# Minibinder design against a Clostridiaceae metal-dependent transcriptional regulator

Target sequence: MHNIVDSSENYLEAIYRIKLNQQCVRSIDVANFLDLSKASVSRAMKKLKDSKLIDINNDAFIELTEEGKKIATSIYEKHMFLRQFFIKIGVDEAVADKDACKVEHVISEESFEKMKKYFNP

Starting binder: GEEEEEEEEEEEDKQILLLFLMFLFFLSEAYERARENGEIEEAKELAKSMIKDLEKQLKENPDYSPQSKRYLEQMIRIAKAMLKALESQ

Co-folded model of the target and the binder:
């Protein structure tokens, strides 16, 4: 099985997106959002914490660090841009969201910044 | 099983095809603006950046299906041809 998606970016984006609708985020919220096992998410959260991309407080709530938020907001911007691009070329909205998730990690920040000049969502 | 593997390969091919079509759209737009407005350096820089992204995908994913590899390789060829055309003005 091939996976063109960067796992760290997926988790950080998920945390960010969940925080848009909830004050508090726990590992179970991330697992439900990404449809992954709690064990897999728990291991990923430990790696992200060790990399100083998240903090986990005494109540087990996940918070993005400044660096984690920078990464999460960067990928979220790509997600929304690509989602809108796919919708405008005729992809169904639900499919466009999934397709954006699948390809957003392939595009470098450099390419994304240049691409924005040629499509206005 | 074998059915799940085929579904995963088809999904991968679809993802890479979508990437191909998306990059083709943006390269086409950049090429048109270069020809119409003289925005040649911008189009060249986009093509170069996209080639780097696509080559990274091939390098990091040796297990991509033959079809996915063909999409990526074809997109790289198109981007390089565009870059060559822009360099010759």
């Amino acid at each position: 099985m091939h996976n063109i998606v960067d796992s760290s970016e997926n988790y950080l984006e998920a945390i960010y997106r969940i925080k848009l609708n909830q004050q508090c985020v726990r590992s179970i919220d991330v697992a439900n959002f990404l449809d992954l096992s709690k064990a897999s998410v728990s291991r990923a959260m430990k790696k992200l914490k060790d990399s100083k991309l998240i903090d986990i407080n005494n109540d087990a709530f996940i918070e993005l660090t400044e660096e984690g938020k920078k990464i999460a907001t960067s990928i979220y911007e790509k997600h929304m841009f690509l989602r809108q691009f796919f919708i405008k070329i005729g992809v169904d909205e639900a499919v466009a969201d999934k397709d954006a998730c699948k390809v957003e990690h392939v595009i470098s920040e450099e390419s994304f910044e240049k691409m924005k000049k040629y499509f206005n969502p | 099983g074998e059915e799940e593997e085929e579904e995963e390969e088809e999904e991968e091919d679809k993802q890479i095809l979508l990437l191909f079509l998306m990059f083709l759209f943006f390269l086409s737009e950049a090429y048109e603006r270069a020809r119409e407005n003289g925005e040649i350096e911008e189009a060249k820089e986009l093509a170069k950046s996209m080639i780097k992204d696509l080559e990274k995908q091939l390098k990091e994913n040796p297990d991509y299906s033959p079809q996915s590899k063909r999409y990526l390789e074809q997109m790289i060829r198109i981007a390089k041809a565009m870059l060559k055309a822009l360099e010759s003005q």

Nothing here has been assayed: all structures and effects on binding are model predictions.

## Helix 2 near target Tyr118

The first candidate carries A43D, and computed binding drops sharply. Binder Ala43, in helix 2, only grazes target Tyr118, yet with aspartate there the model cannot place the binder reliably. A charge may be poorly tolerated beside that ring or within the binder's own fold. The starting design remains the parent.

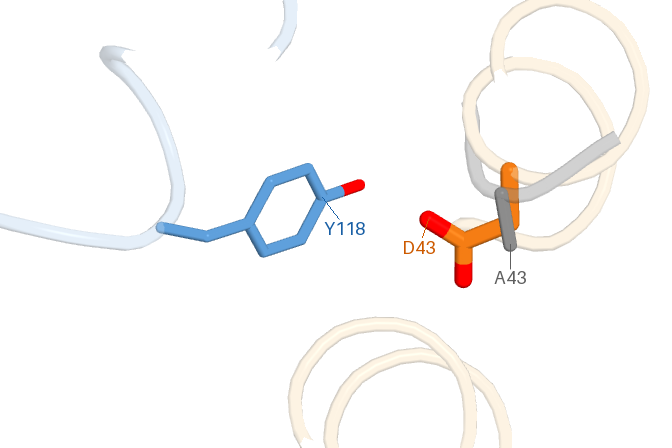
A43D overlaid on the parent's pose near target Tyr118, with the old side chain gray, the new one orange and target residues blue. Only one of the repeated predictions is pictured each time, with dashes for its possible hydrogen bonds; the description keeps to bonds found in a majority of the models.

E12Q/A43V is predicted to destabilize the complex. In helix 1, binder Glu12 hydrogen-bonds to target His2, whereas glutamine finds no lasting partner. Valine at 43 grazes target Tyr118 as alanine does, but binder Glu29 loses its contact with that ring. Either substitution could be responsible, and neither is kept.

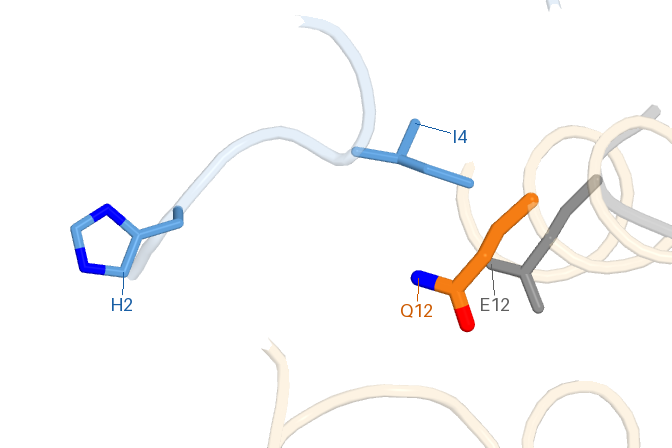
E12Q with target His2 and Ile4.

## Helix 1 near target Asp99

With K14Y, computed binding goes up. Binder Lys14 has no persistent target contact, while tyrosine hydrogen-bonds to target Asp99 and lies against both Asp99 and Lys102. The gain plausibly comes from pairing a broad packing surface with a hydroxyl that suits a carboxylate. Binder Met22 also gains contact with target Val103, and binder Leu46 with target Met115. This candidate becomes the parent.

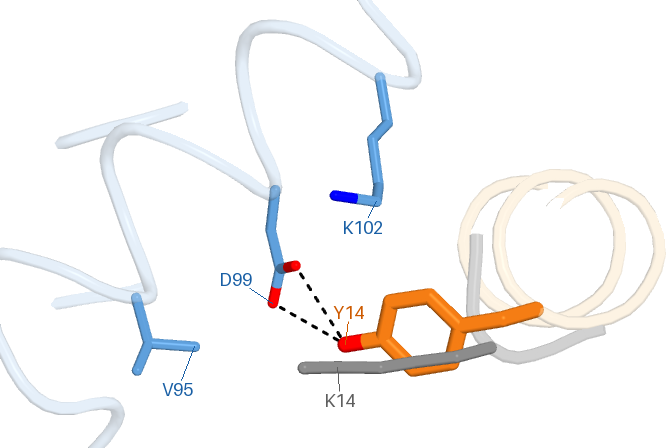
K14Y with target Val95, Asp99 and Lys102.

## The middle of helix 2

The predicted effect of L46E is strongly negative. Binder Leu46 nestles against target Lys114, Met115 and Tyr118, and the glutamate variant yields no dependable binding arrangement. Despite the nearby lysine, this site probably calls for a nonpolar side chain, since stripping water from a carboxylate is costly. Leucine stays.

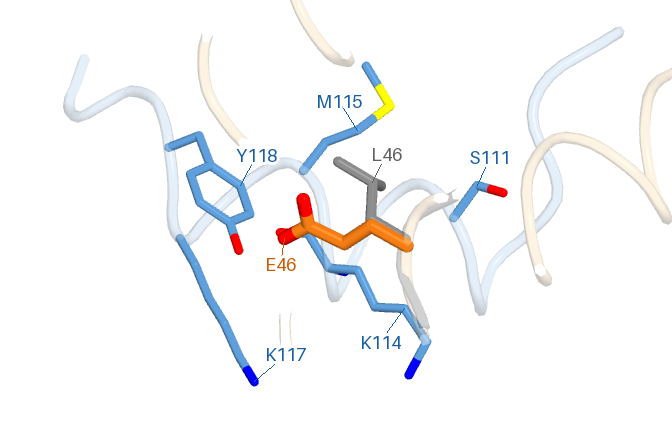
L46E overlaid on the parent's pose, with target Ser111, Lys114, Met115, Lys117 and Tyr118.

S49A leaves computed binding essentially unchanged. Alanine gives up the binder serine's side-chain hydrogen bonds to target Ser111, but keeps the backbone hydrogen bond and the packing against target Glu110, Ser111 and Lys114. The hydroxyl may gain little by exchanging water for a protein partner. The parent is retained.

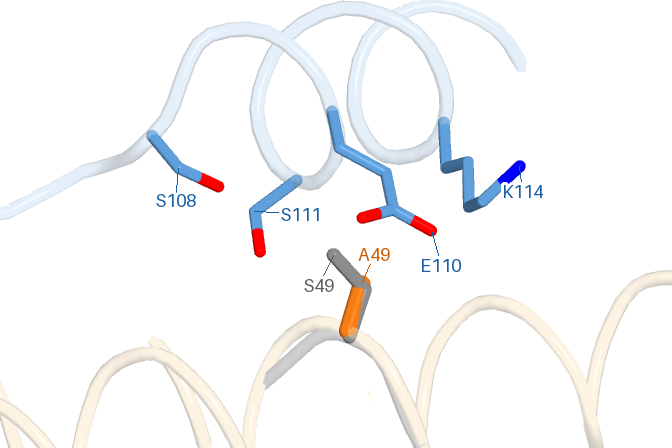
S49A with target Ser108, Glu110, Ser111 and Lys114.

## The hydrophobic center and its surroundings

For E11D, the predicted effect is neutral. Binder Glu11 only brushes target Lys102, while the shorter aspartate forms a salt bridge with it. Ion pairs at an interface's edge compete with water, which may explain why this one adds so little. The substitution is not carried forward.

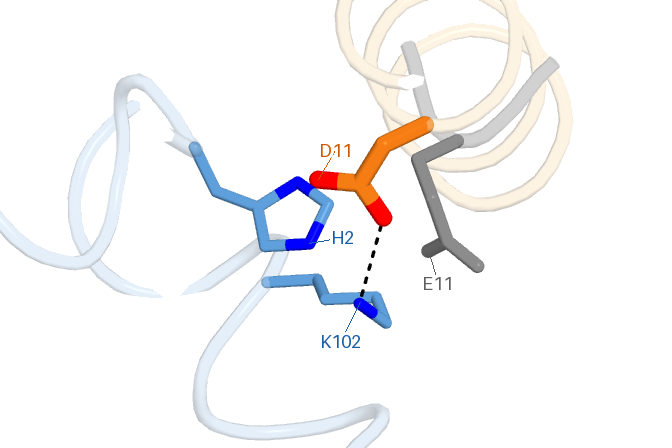
E11D with target His2 and Lys102.

M22V/E42D is predicted to stabilize the complex. In helix 1, binder Met22 reaches target Leu82, Phe85, Val103, Ile107 and Met115; the smaller valine meets Phe86 instead. Binder Leu19 now extends to target Val103 and Ile107, and binder Leu18 trades target Val103 for Lys102.

In helix 2, binder Glu42 merely skims target Lys117 and Tyr118, whereas aspartate rests against Lys117 and forms a salt bridge. A close approach of like charges, binder Glu45 and target Glu110, also disappears. Repacking, better charge pairing or both could account for the gain. Both substitutions enter the parent.

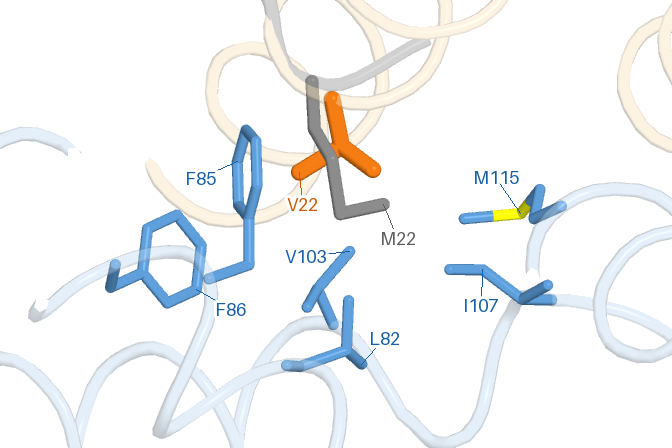
M22V with target Leu82, Phe85, Phe86, Val103, Ile107 and Met115.

Computed binding goes down with E11H/F26L. Binder Phe26, in helix 1, sits among target Phe81, Phe85, Met115, Tyr118 and Phe119. Leucine loses Phe85 and Phe119, although binder Val22 picks up target Leu82 and Phe85. Histidine at 11 loses the faint contact with target Lys102. Removing a ring from the aromatic cluster seems the likelier cause, but the substitutions are not tested separately. Neither is kept.

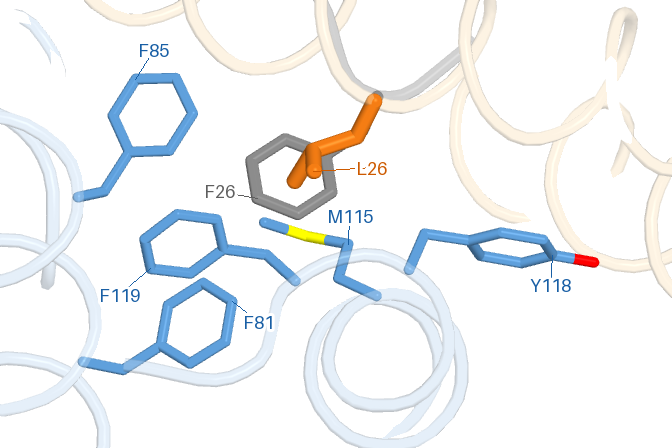
F26L with target Phe81, Phe85, Met115, Tyr118 and Phe119.

M82I/S88A makes no appreciable difference to predicted stability. Both positions lie in binder helix 3 and have no sustained contact with the target before or after, consistent with that helix lying outside the interface. The parent stands.

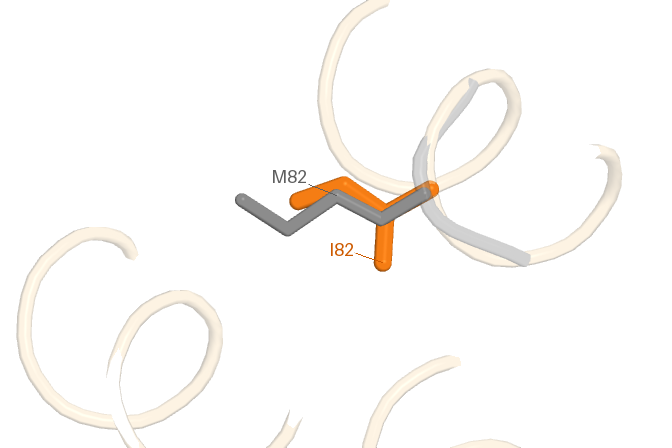
M82I, with no target residue close enough to draw.

The candidate F25Y/S49A is level with the parent in computed binding. Either ring at binder position 25, in helix 1, lies against target Phe85, and the added hydroxyl finds no target partner. Alanine at 49 again preserves the packing and the backbone hydrogen bond to target Ser111. The pair is not adopted.

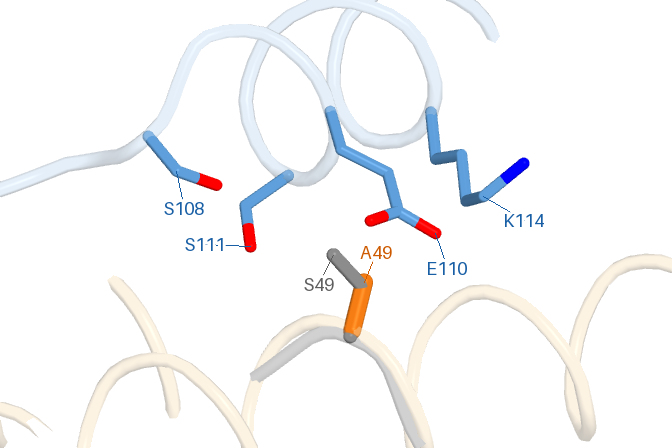
S49A beside target Ser108, Glu110, Ser111 and Lys114.

## Around the target's Val106–Ser108 loop

L19F has a negative predicted effect. Binder Leu19, in helix 1, fits against target Val103, Val106 and Ile107, but phenylalanine keeps only Val106, while binder Leu18 regains target Val103. A flat, rigid ring apparently matches this aliphatic surface less well than a branched chain does, so more hydrophobic bulk need not mean better packing. Leucine is retained.

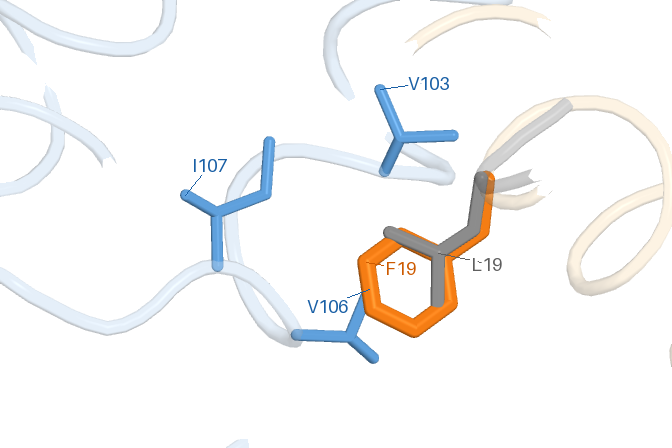
L19F with target Val103, Val106 and Ile107.

F25L/D53H is predicted to destabilize the complex severely. In helix 2, binder Asp53 hydrogen-bonds to the backbone of target Ser108 and to the side chains of Ser108 and Ser111. Histidine replaces this network with a hydrogen bond to the target's Val106 backbone and packing against Ile107 and Ser108. Binder Ser49 also loses packing with target Ser111, as does binder Gln57 with target Val106.

Leucine at 25 still touches target Phe85, so the lost carboxylate is the stronger suspect, though the pair cannot settle this. Both substitutions are dropped.

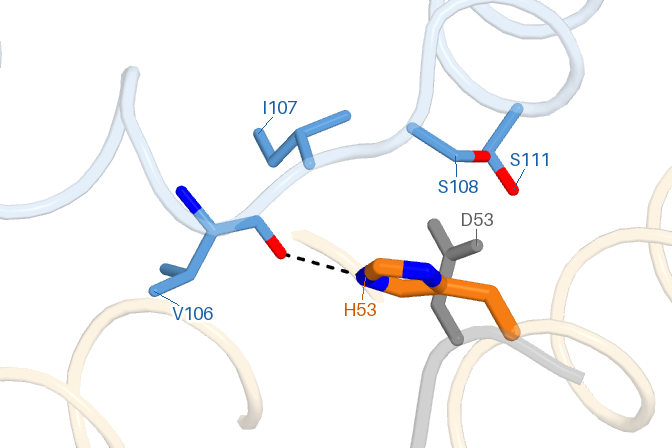
D53H with target Val106, Ile107, Ser108 and Ser111.

With L19D/L46V, computed binding falls steeply. In the parent, binder Leu19 covers target Val103, Val106 and Ile107, and binder Leu46 covers target Lys114, Met115 and Tyr118. The candidate has no trustworthy modelled position, so its contacts are unknown. Placing a charge on one patch while shortening the reach to the other may undermine the hold of both helices. The parent keeps its leucines.

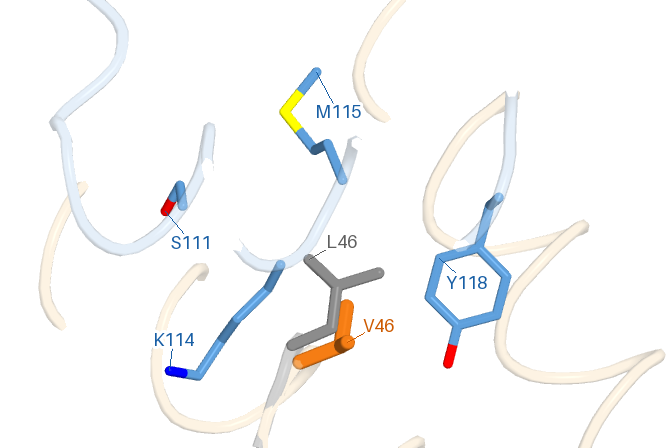
L46V overlaid on the parent's pose, with target Ser111, Lys114, Met115 and Tyr118.

## Charged positions along helices 1 and 2

E60D has a negligible predicted effect. Neither acid at this position in binder helix 2 engages the target consistently, and the charge is conserved. Glutamate stays.

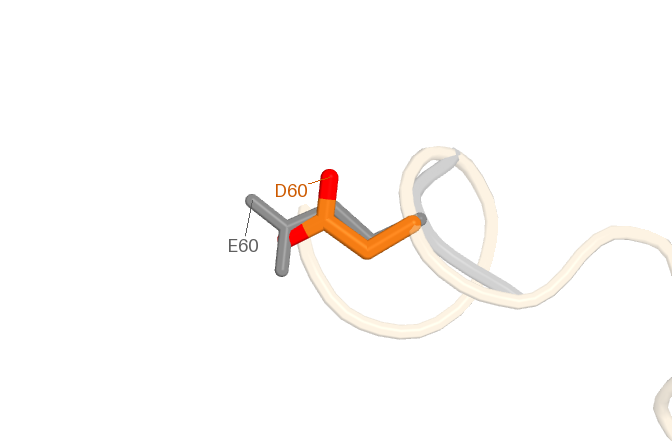
E60D, with no target residue near enough to show.

Computed binding holds steady with E29V. Binder Glu29, in helix 1, leans on target Tyr118, and valine does the same. This suggests that the contact relies on side-chain carbons more than on charge. The parent is unchanged.

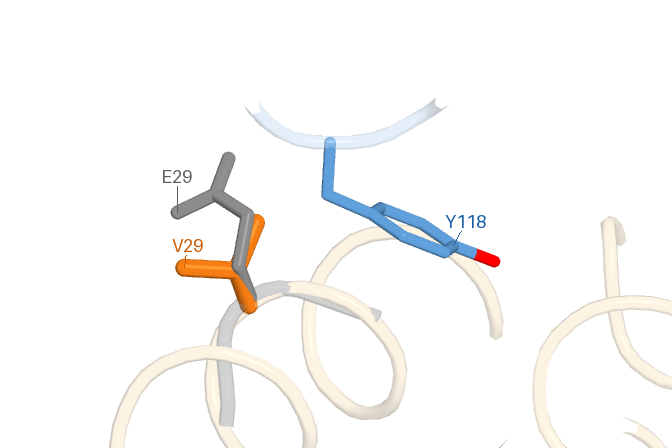
E29V with target Tyr118.

E7Q/K52Q is predicted neither to stabilize nor to destabilize the complex. Binder position 7, in helix 1, has no regular target partner with either residue. In helix 2, binder Lys52 forms a salt bridge with target Glu110, which glutamine hardly reaches. As at position 11, the ion pair appears to be worth little. Neither substitution is taken forward.

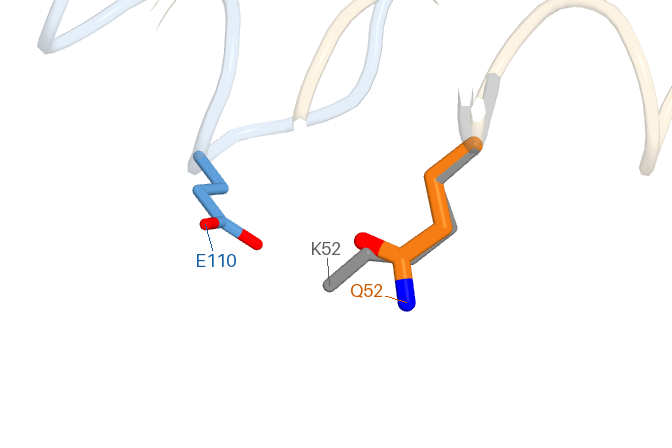
K52Q with target Glu110.

## What the target wants from a binder

The best design overall is K14Y/M22V/E42D, which is predicted to bind better than the starting binder.

Final sequence: GEEEEEEEEEEEDYQILLLFLVFLFFLSEAYERARENGEIEDAKELAKSMIKDLEKQLKENPDYSPQSKRYLEQMIRIAKAMLKALESQ

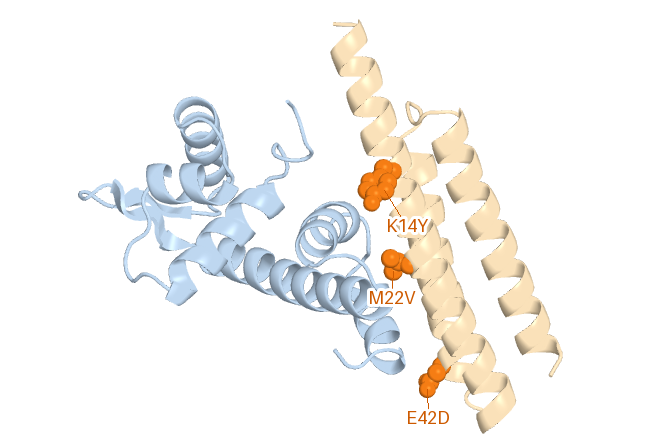
The final complex, with the target pale blue, the binder pale orange and the side chains changed by K14Y/M22V/E42D as orange spheres.

The predictions favor a closely fitted hydrophobic face across binder helices 1 and 2. It has leucine at 19 against target Val103, Val106 and Ile107, leucine at 46 against target Lys114, Met115 and Tyr118, and probably an aromatic ring at 26 in the target's phenylalanine cluster.

Around that face, they favor tyrosine at binder position 14 beside target Asp99 and Lys102. Paired substitutions also point to keeping aspartate at 53 for target Ser108 and Ser111. Valine at 22, facing target Phe86, and aspartate at 42, facing target Lys117, are supported only as a combination.

Computed binding is largely indifferent to tyrosine at binder position 25, valine at 29, alanine at 49 and the salt bridges from 11 and 52. The predictions argue against acidic residues at 43 and 46, probably at 19 as well, and against replacing the leucine at 19 with a bulkier ring.